User: How can a nanobody grip a site where two kinds of surface meet, a helix mixing charged and greasy side chains and strands with polar backbone groups? The target is the UPF0102 protein COMX_03425 from Commensalibacter.

Target: MKNSNQKLGMFAYHKGLSAENIVANYLIKQQWNILHKRFHNPYGEIDLIAKKENLLLFVEVKARKKMNDALAAISLHQQKRLLKAASYYLEYHYPEIENVRFDLIAIDQLGQIEHFENIILTEN

Starting nanobody: QLQLVESGGGLVQAGGSMRLSCAASGTFVIFYIGWHRQAPGKQRELVAKIINDDLIYDDSVKGRFTISRDNTKNTVYLQMNSLKVEDTAVYYCAALDHNGEIKRYWGQGTQVTVSS

Predicted structure:
């Protein structure tokens, strides 16, 4: 849907910033503690980092035109970079954490959220 | 569940070499395994790790330490050369296992003491 492409093209551009805020608020409503937004380290950027009890959550936020994209739309190379960035965060901020999860949260042009839990990197 | 067992620590003279081993047992899919160390009065710090197939070293050990993996034995090694008194620490093996969930596991540690 591109009928407000001026506004929603600005949505993708402007809402790149607000997409993470919308997703953060979604997670807060689910009792997550937001630790960082756009966390930057030598291996890359992580869109959101959150914690609930003894579970550390790394979140990729995707602003998508269509919610029918197959599985996590993260290439193998992007997954490897995300893992390195997350491992850096774990070692320097939460070395004792026992449980870790990677999620993808997609947000469409209307602000609708789809949450893909445990987008697993099993191809090693 | 994943179990990690370190071995190979002990006393060594400065300038010497030592090899640590970390044997992994159980049912697991490991995408991160590495070594950390904790010197007396200091925080635990990364020494070296294998994540996917990339080898990553702390700057303090680059060129002296080598991490490697033998998948046929499910064992990770840390070869430590040109040892310094400052390398004295308890060395811990750590892994992130993906067996349904991603979980972090630690070994119990092995003491490395470097004497002058």
């Amino acid at each position: 849907m591109k009928n407000s492409n001026q506004k929603l093209g600005m949505f993708a551009y402007h809402k790149g910033l607000s997409a993470e805020n919308i997703v953060a608020n979604y997670l807060i409503k689910q009792q997550w503690n937001i630790l960082h937004k756009r966390f930057h380290n030598p291996y890359g950027e992580i869109d959101l980092i959150a914690k609930k009890e003894n579970l550390l959550l790394f979140v990729e936020v995707k602003a998508r035109k269509k919610m029918n994209d197959a599985l996590a739309a993260i290439s193998l190379h992007q997954q490897k970079r995300l893992l390195k960035a997350a491992s850096y965060y774990l070692e320097y901020h939460y070395p004792e954490i026992e449980n870790v999860r990677f999620d993808l949260i997609a947000i469409d042009q209307l602000g609708q959220i789809e949450h893909f839990e445990n987008i697993i990197l099993t191809e090693n | 569940q994943l179990q990690l067992v370190e071995s190979g620590g002990g006393l060594v003279q400065a300038g010497g070499s030592m090899r640590l081993s970390c044997a992994a047992s159980g049912t697991f899919v490991i995408f991160y395994i590495g070594w950390h160390r904790q010197a007396p009065g200091k925080q635990r710090e990364l020494v070296a790790k294998i994540i996917n197939d990339d080898l990553i070293y702390d700057d303090s050990v680059k060129g002296r330490f080598t991490i490697s993996r033998d998948n046929t034995k499910n064992t990770v090694y840390l070869q430590m050369n040109s040892l310094k008194v400052e390398d004295t620490a308890v060395y811990y093996c750590a892994a992130l296992d993906h067996n349904g969930e991603i979980k972090r596991y630690w070994g119990q540690g092995t003491q490395v003491t470097v004497s002058s």

Reply: It has to bury the greasy parts without leaving polar groups unpaired. All structures and outcomes here are computed rather than measured. Numbering is sequential along each chain, not by an antibody scheme.

User: Take the starting nanobody as the working design, replaced whenever a change improves it. Does p.Tyr32Phe reduce affinity?

Reply: Yes, predicted affinity falls. In CDR1, Tyr32 lies against target Ser87 and Glu91, hydrogen-bonding to the latter. Phenylalanine lacks the hydroxyl for that bond, which may be why no reliable complex emerges.

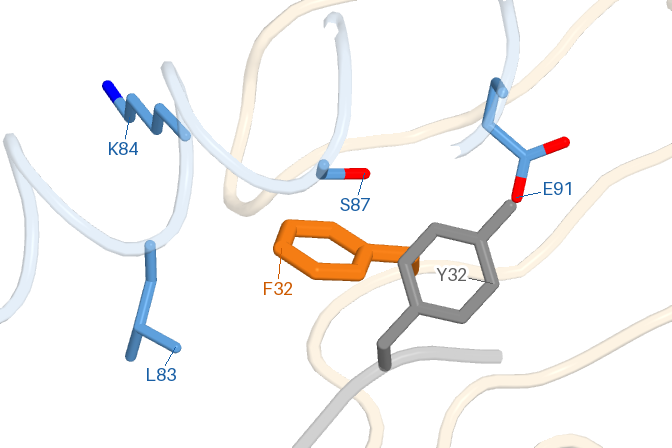
The p.Tyr32Phe change near target Ser87 and Glu91, with the old side chain gray, the new one orange and target residues blue. Each close-up shows one of several predicted models, with close polar atoms joined by dashes; some don't hold up in repeat predictions, and the text doesn't count them.

User: How does p.Asp53Tyr + p.Leu96Val alter the interaction?

Reply: The modelled interaction is diminished. Asp53 in CDR2 has no consistent partner, and Leu96 in CDR3 only grazes target Leu90. Those sparse contacts do not explain why the binder's placement becomes uncertain.

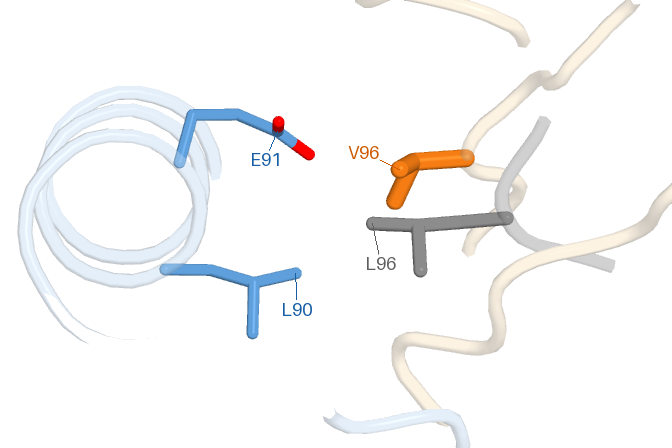
The p.Leu96Val change beside target Leu90 and Glu91.

User: What does p.His98Thr do to binding?

Reply: It is predicted to impair it. His98 in CDR3 rests on target Thr122. The shorter threonine may lose that support, though the resulting model is too uncertain to tell.

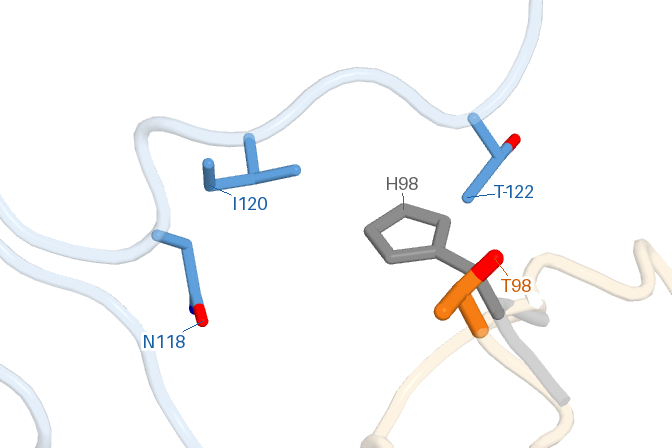
The p.His98Thr change near target Asn118, Ile120 and Thr122.

User: After p.Asp53Thr + p.Asp54Arg, does the binder attach better?

Reply: No, it is expected to attach less well, with no dependable placement. Binder Asp53 has no stable contact, but Asp54 forms a salt bridge with target Lys84. Arginine would put like charges together, a plausible but unisolated cause.

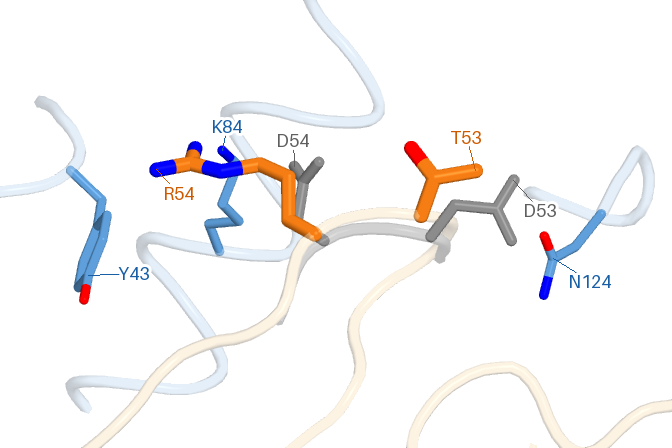
The p.Asp53Thr + p.Asp54Arg design overlaid on the earlier pose, near target Tyr43 and Lys84.

User: How would p.Arg104Thr change engagement?

Reply: It weakens predicted engagement and leaves the pose unresolved. Arg104 in CDR3 hydrogen-bonds to the backbone of target Pro95 and meets Glu98 through packing and a backbone bond. Threonine probably lacks the reach to cover this loop.

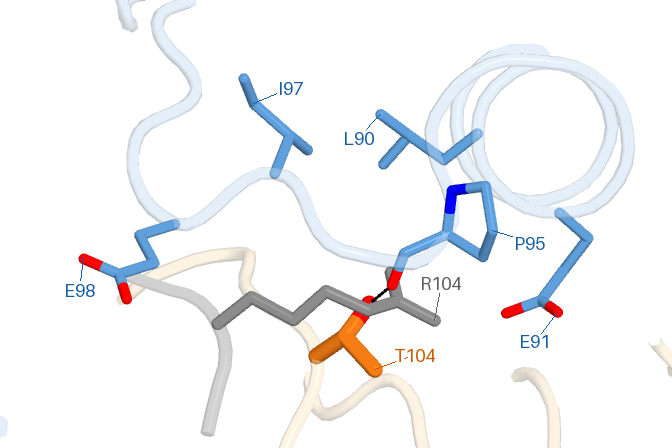
The p.Arg104Thr change near target Pro95 and Glu98.

User: Does p.Asn52Ala + p.His98Thr improve recognition?

Reply: No, computed recognition is about the same, so the working design stays. The binder shifts: position 52 in CDR2 trades packing on target Lys80 for a brush with Lys84, and position 98 moves from target Thr122 to Leu83. New packing elsewhere, including binder Ile102 on target Ile120, may offset lost packing on target Glu91.

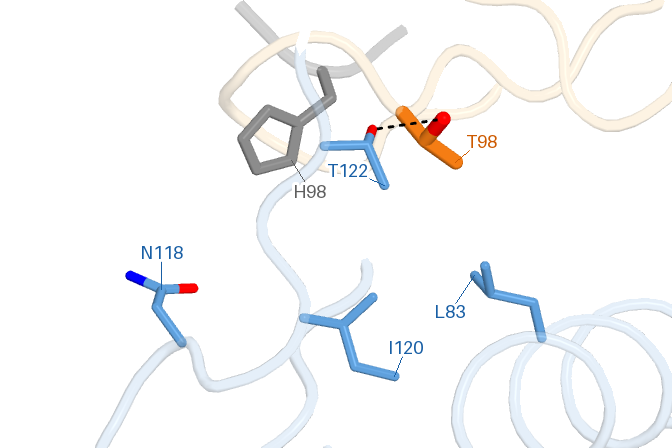
The p.His98Thr change with target Leu83, Ile120 and Thr122.

User: Does p.Gly100Leu reduce affinity?

Reply: Yes, modelled affinity drops, and no trustworthy pose remains. The backbone of Gly100 in CDR3 hydrogen-bonds to target Asn118. Leucine may crowd this spot or disfavor a loop shape that glycine allows.

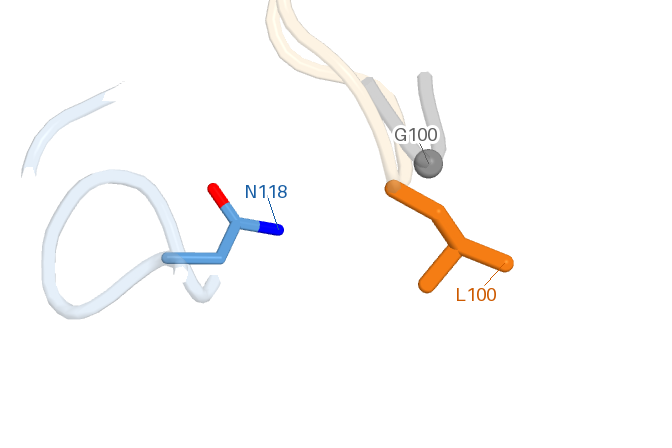
The p.Gly100Leu change beside target Asn118.

User: How does p.Tyr32Lys alter the interaction?

Reply: The predicted interaction is diminished. Lysine could in principle pair with target Glu91, tyrosine's hydrogen-bond partner, yet the binder finds no convincing position. Opposite charge alone seems insufficient here.

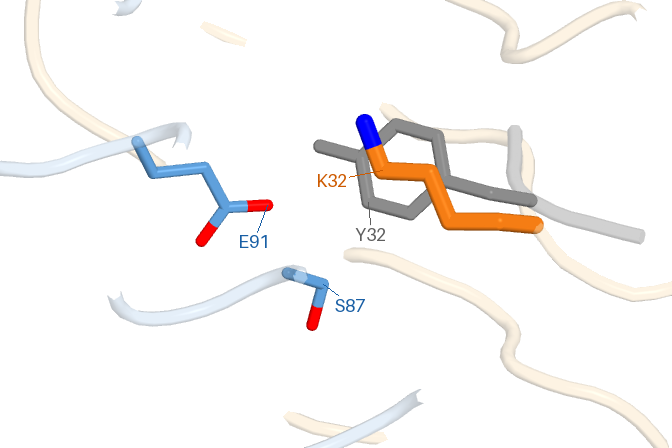
The p.Tyr32Lys design overlaid on the earlier pose, near target Ser87 and Glu91.

User: Explain what p.Phe31Leu does to binding.

Reply: It greatly enhances predicted binding and enters the working design. Both side chains pack from CDR1 onto target Leu83, and the smaller leucine may fit more comfortably. The contacts do not explain so large a gain: binder Tyr32 even stops packing on target Glu91, and binder Gly100 loses its bond to target Asn118.

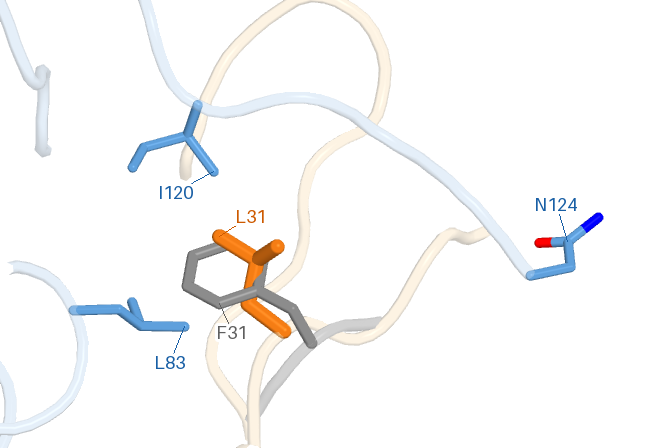
The p.Phe31Leu change near target Leu83 and Ile120.

User: With p.Lys49Gln, does the binder attach better?

Reply: No, it is expected to attach about as before, and lysine stays. Either residue at this CDR2 position hydrogen-bonds to target Ser87, suggesting the charge is dispensable. Binder Arg104 also gains a salt bridge to target Glu91.

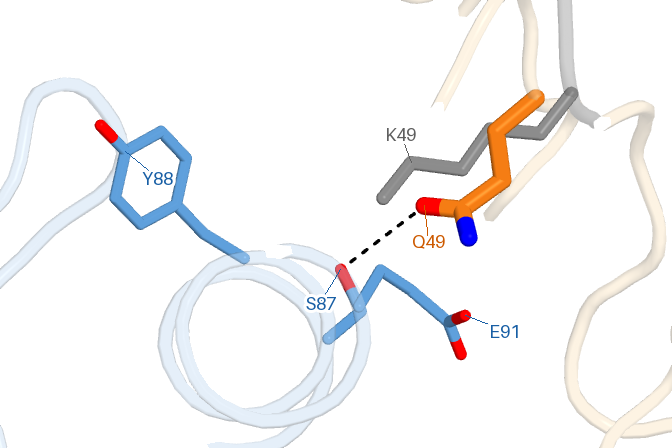
The p.Lys49Gln change beside target Ser87, Tyr88 and Glu91.

User: How would p.Asp54Gln + p.Ile56Arg change engagement?

Reply: It sharply weakens modelled engagement, leaving no credible pose. In CDR2, Asp54 pairs with target Lys84 and Ile56 rests on target Tyr43. Removing the acid and charging a greasy contact could each contribute.

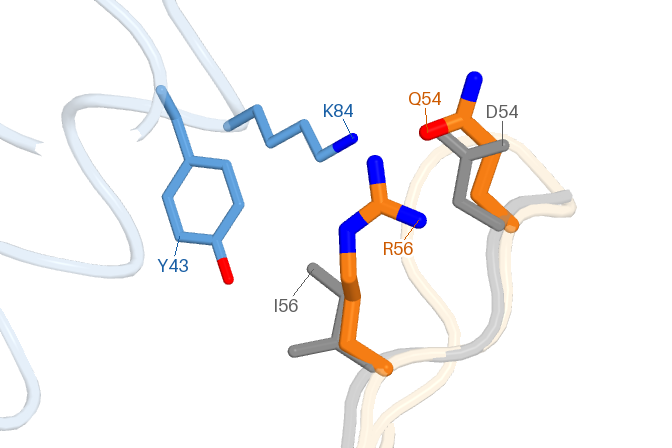
The p.Asp54Gln + p.Ile56Arg design overlaid on the earlier pose, near target Tyr43 and Lys84.

User: Does p.Lys49Tyr improve recognition?

Reply: Yes, predicted recognition improves, and the change is carried forward. Tyrosine keeps the bond to target Ser87, packs against Ser87 and Glu91, and hydrogen-bonds to the Tyr88 backbone. Its ring probably adds a broad surface against the helix while its hydroxyl serves polar partners. Elsewhere, binder Asp58 bonds to target Tyr92 and binder Arg104 pairs with target Glu91, while binder Asn52 loses a bond to the target's Lys80 backbone.

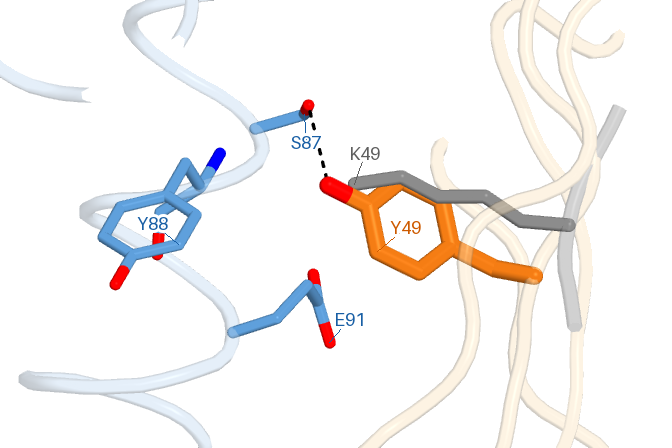
The p.Lys49Tyr change beside target Ser87, Tyr88 and Glu91.

User: How does p.Ile102Thr + p.Arg104Leu alter the interaction?

Reply: The computed interaction is greatly diminished, with no reliable placement. Binder Ile102 pairs backbones with target Val100 and packs against Val100 and Phe102. Binder Arg104 now bonds to target Glu91 and the backbones of Tyr94, Pro95, Ile97 and Glu98. Threonine is less greasy and leucine cannot make side-chain hydrogen bonds, so both anchors probably suffer.

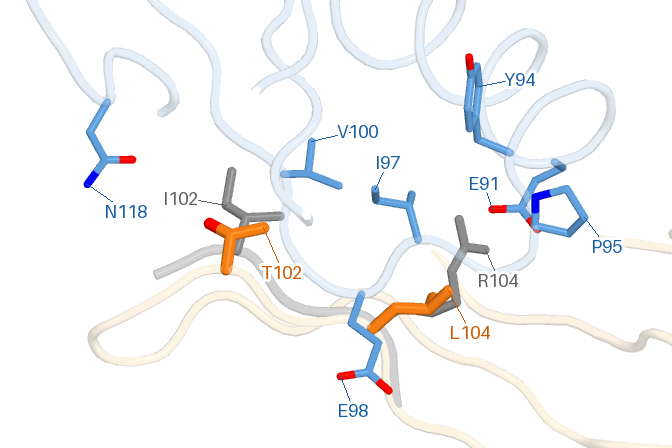
The p.Ile102Thr + p.Arg104Leu design overlaid on the earlier pose, near target Glu91, Pro95, Glu98 and Val100.

User: What does p.Asn52Ala alone do to binding?

Reply: It impairs predicted binding. Binder Asn52 only skims target Lys80, and alanine keeps no lasting contact. So faint a touch does not clearly explain the loss.

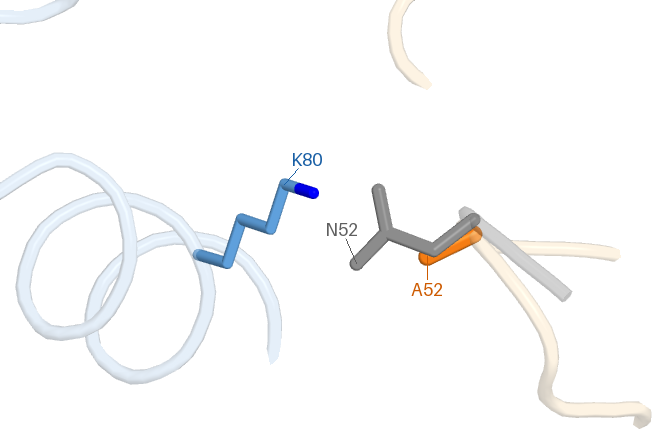
The p.Asn52Ala change beside target Lys80.

User: After p.Asp54Ser + p.Ile102Tyr, does the binder attach better?

Reply: No, it is predicted to attach far less well. Binder Ser54 offers target Lys84 a hydrogen bond in place of the salt bridge. Binder Tyr102 keeps isoleucine's contacts and also reaches target Asn118 and Ile120, while binder Tyr49 trades its bonds to target Ser87 and Tyr88 for one to Glu91. The lost charge pair or the added bulk may outweigh the new contacts.

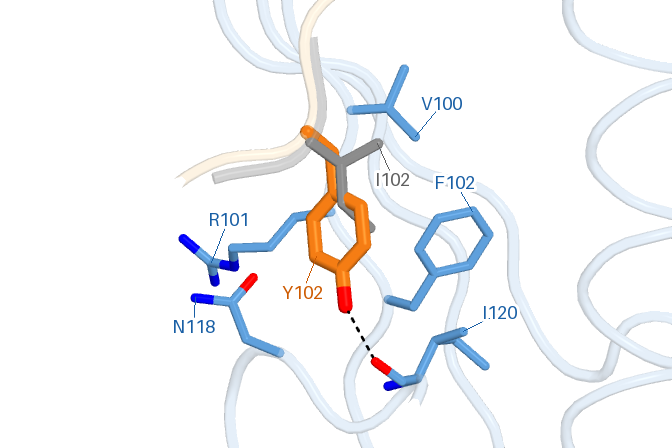
The p.Ile102Tyr change near target Val100, Phe102, Asn118 and Ile120.

User: How would p.Tyr32Ser + p.Asp97Val change engagement?

Reply: It strengthens modelled engagement, and both changes join the working design. Binder Tyr32 contacts target Leu83, Ser87 and Glu91, whereas serine just brushes Glu91. Position 97 in CDR3 has no steady partner either way. Binder His36 now meets target Pro95, binder Ile56 meets target Lys84, and binder Asn52 regains its bond, though some other contacts fade. A smaller residue 32 may let its neighbors settle, but neither change is isolated.

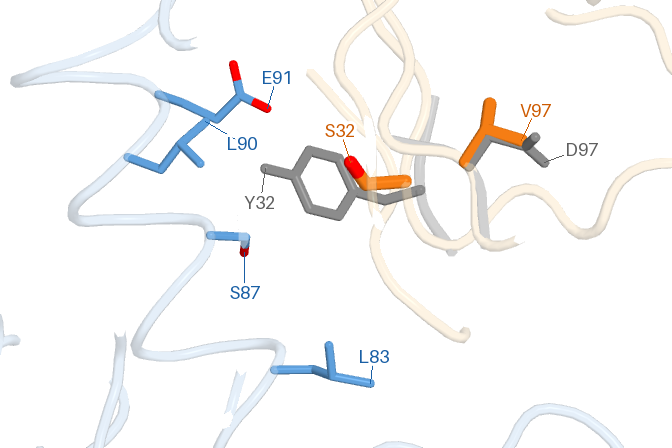
The p.Tyr32Ser + p.Asp97Val changes with target Leu83, Ser87, Leu90 and Glu91.

User: Does p.Tyr49Gln reduce affinity?

Reply: Yes, predicted affinity falls steeply. Glutamine hardly reaches target Ser87 and Glu91, losing tyrosine's packing and its bonds to Ser87 and Tyr88. Framework residues His36 and Trp106 also lose packing on target Pro95 and Glu96, so the ring may help seat the wider interface.

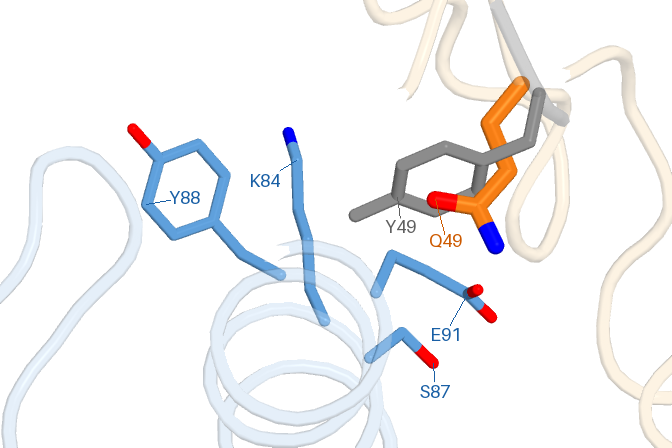
The p.Tyr49Gln change near target Ser87, Tyr88 and Glu91.

User: Does p.Leu31Ile improve recognition?

Reply: No, computed recognition is essentially unaffected, so leucine stays. Binder Leu31 by now only grazes target Leu83. Isoleucine packs against it without evident benefit.

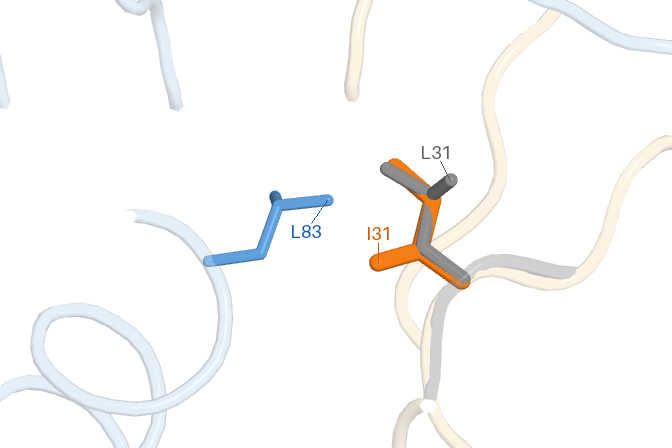
The p.Leu31Ile change beside target Leu83.

User: Which design ranks highest overall?

Reply: The one carrying p.Phe31Leu + p.Tyr32Ser + p.Lys49Tyr + p.Asp97Val. It is predicted to be far better than the start, with a confidently modelled interface.

Its sequence: QLQLVESGGGLVQAGGSMRLSCAASGTFVILSIGWHRQAPGKQRELVAYIINDDLIYDDSVKGRFTISRDNTKNTVYLQMNSLKVEDTAVYYCAALVHNGEIKRYWGQGTQVTVSS

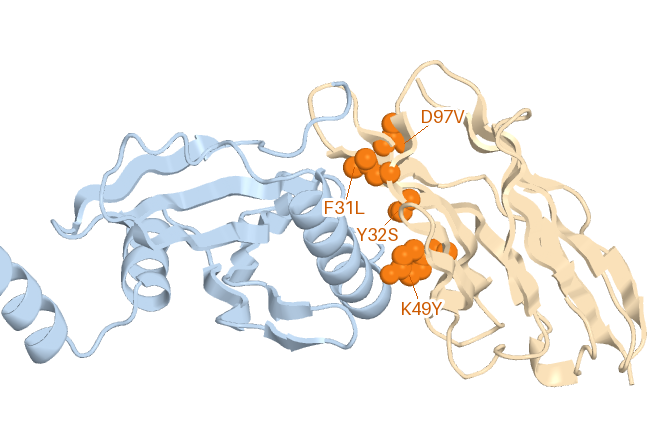
The whole final complex, with the target pale blue, the binder pale orange and side chains that differ from the start as orange spheres.

User: What does this target want from a binder?

Reply: Along the target helix, the predictions favor leucine or isoleucine at binder position 31, tyrosine at 49 to pack and hydrogen-bond, and asparagine at 52. They also favor serine at 32, at least together with valine at 97. The best design keeps an acid at 54 facing target Lys84 and a greasy residue at 56 against target Tyr43, though neither position is tested alone.

In CDR3, they favor histidine at 98, glycine at 100 and arginine at 104 to reach target Glu91 and the loop beyond it. Isoleucine at 102 appears to suit target Val100 and Phe102, although its replacements come only in paired changes.

They disfavor phenylalanine at binder position 31, phenylalanine or lysine at 32, giving up the ring at 49, leucine at 100, shortening Arg104, and combinations that remove the charge at 54. Extra contacts alone do not ensure better predicted binding.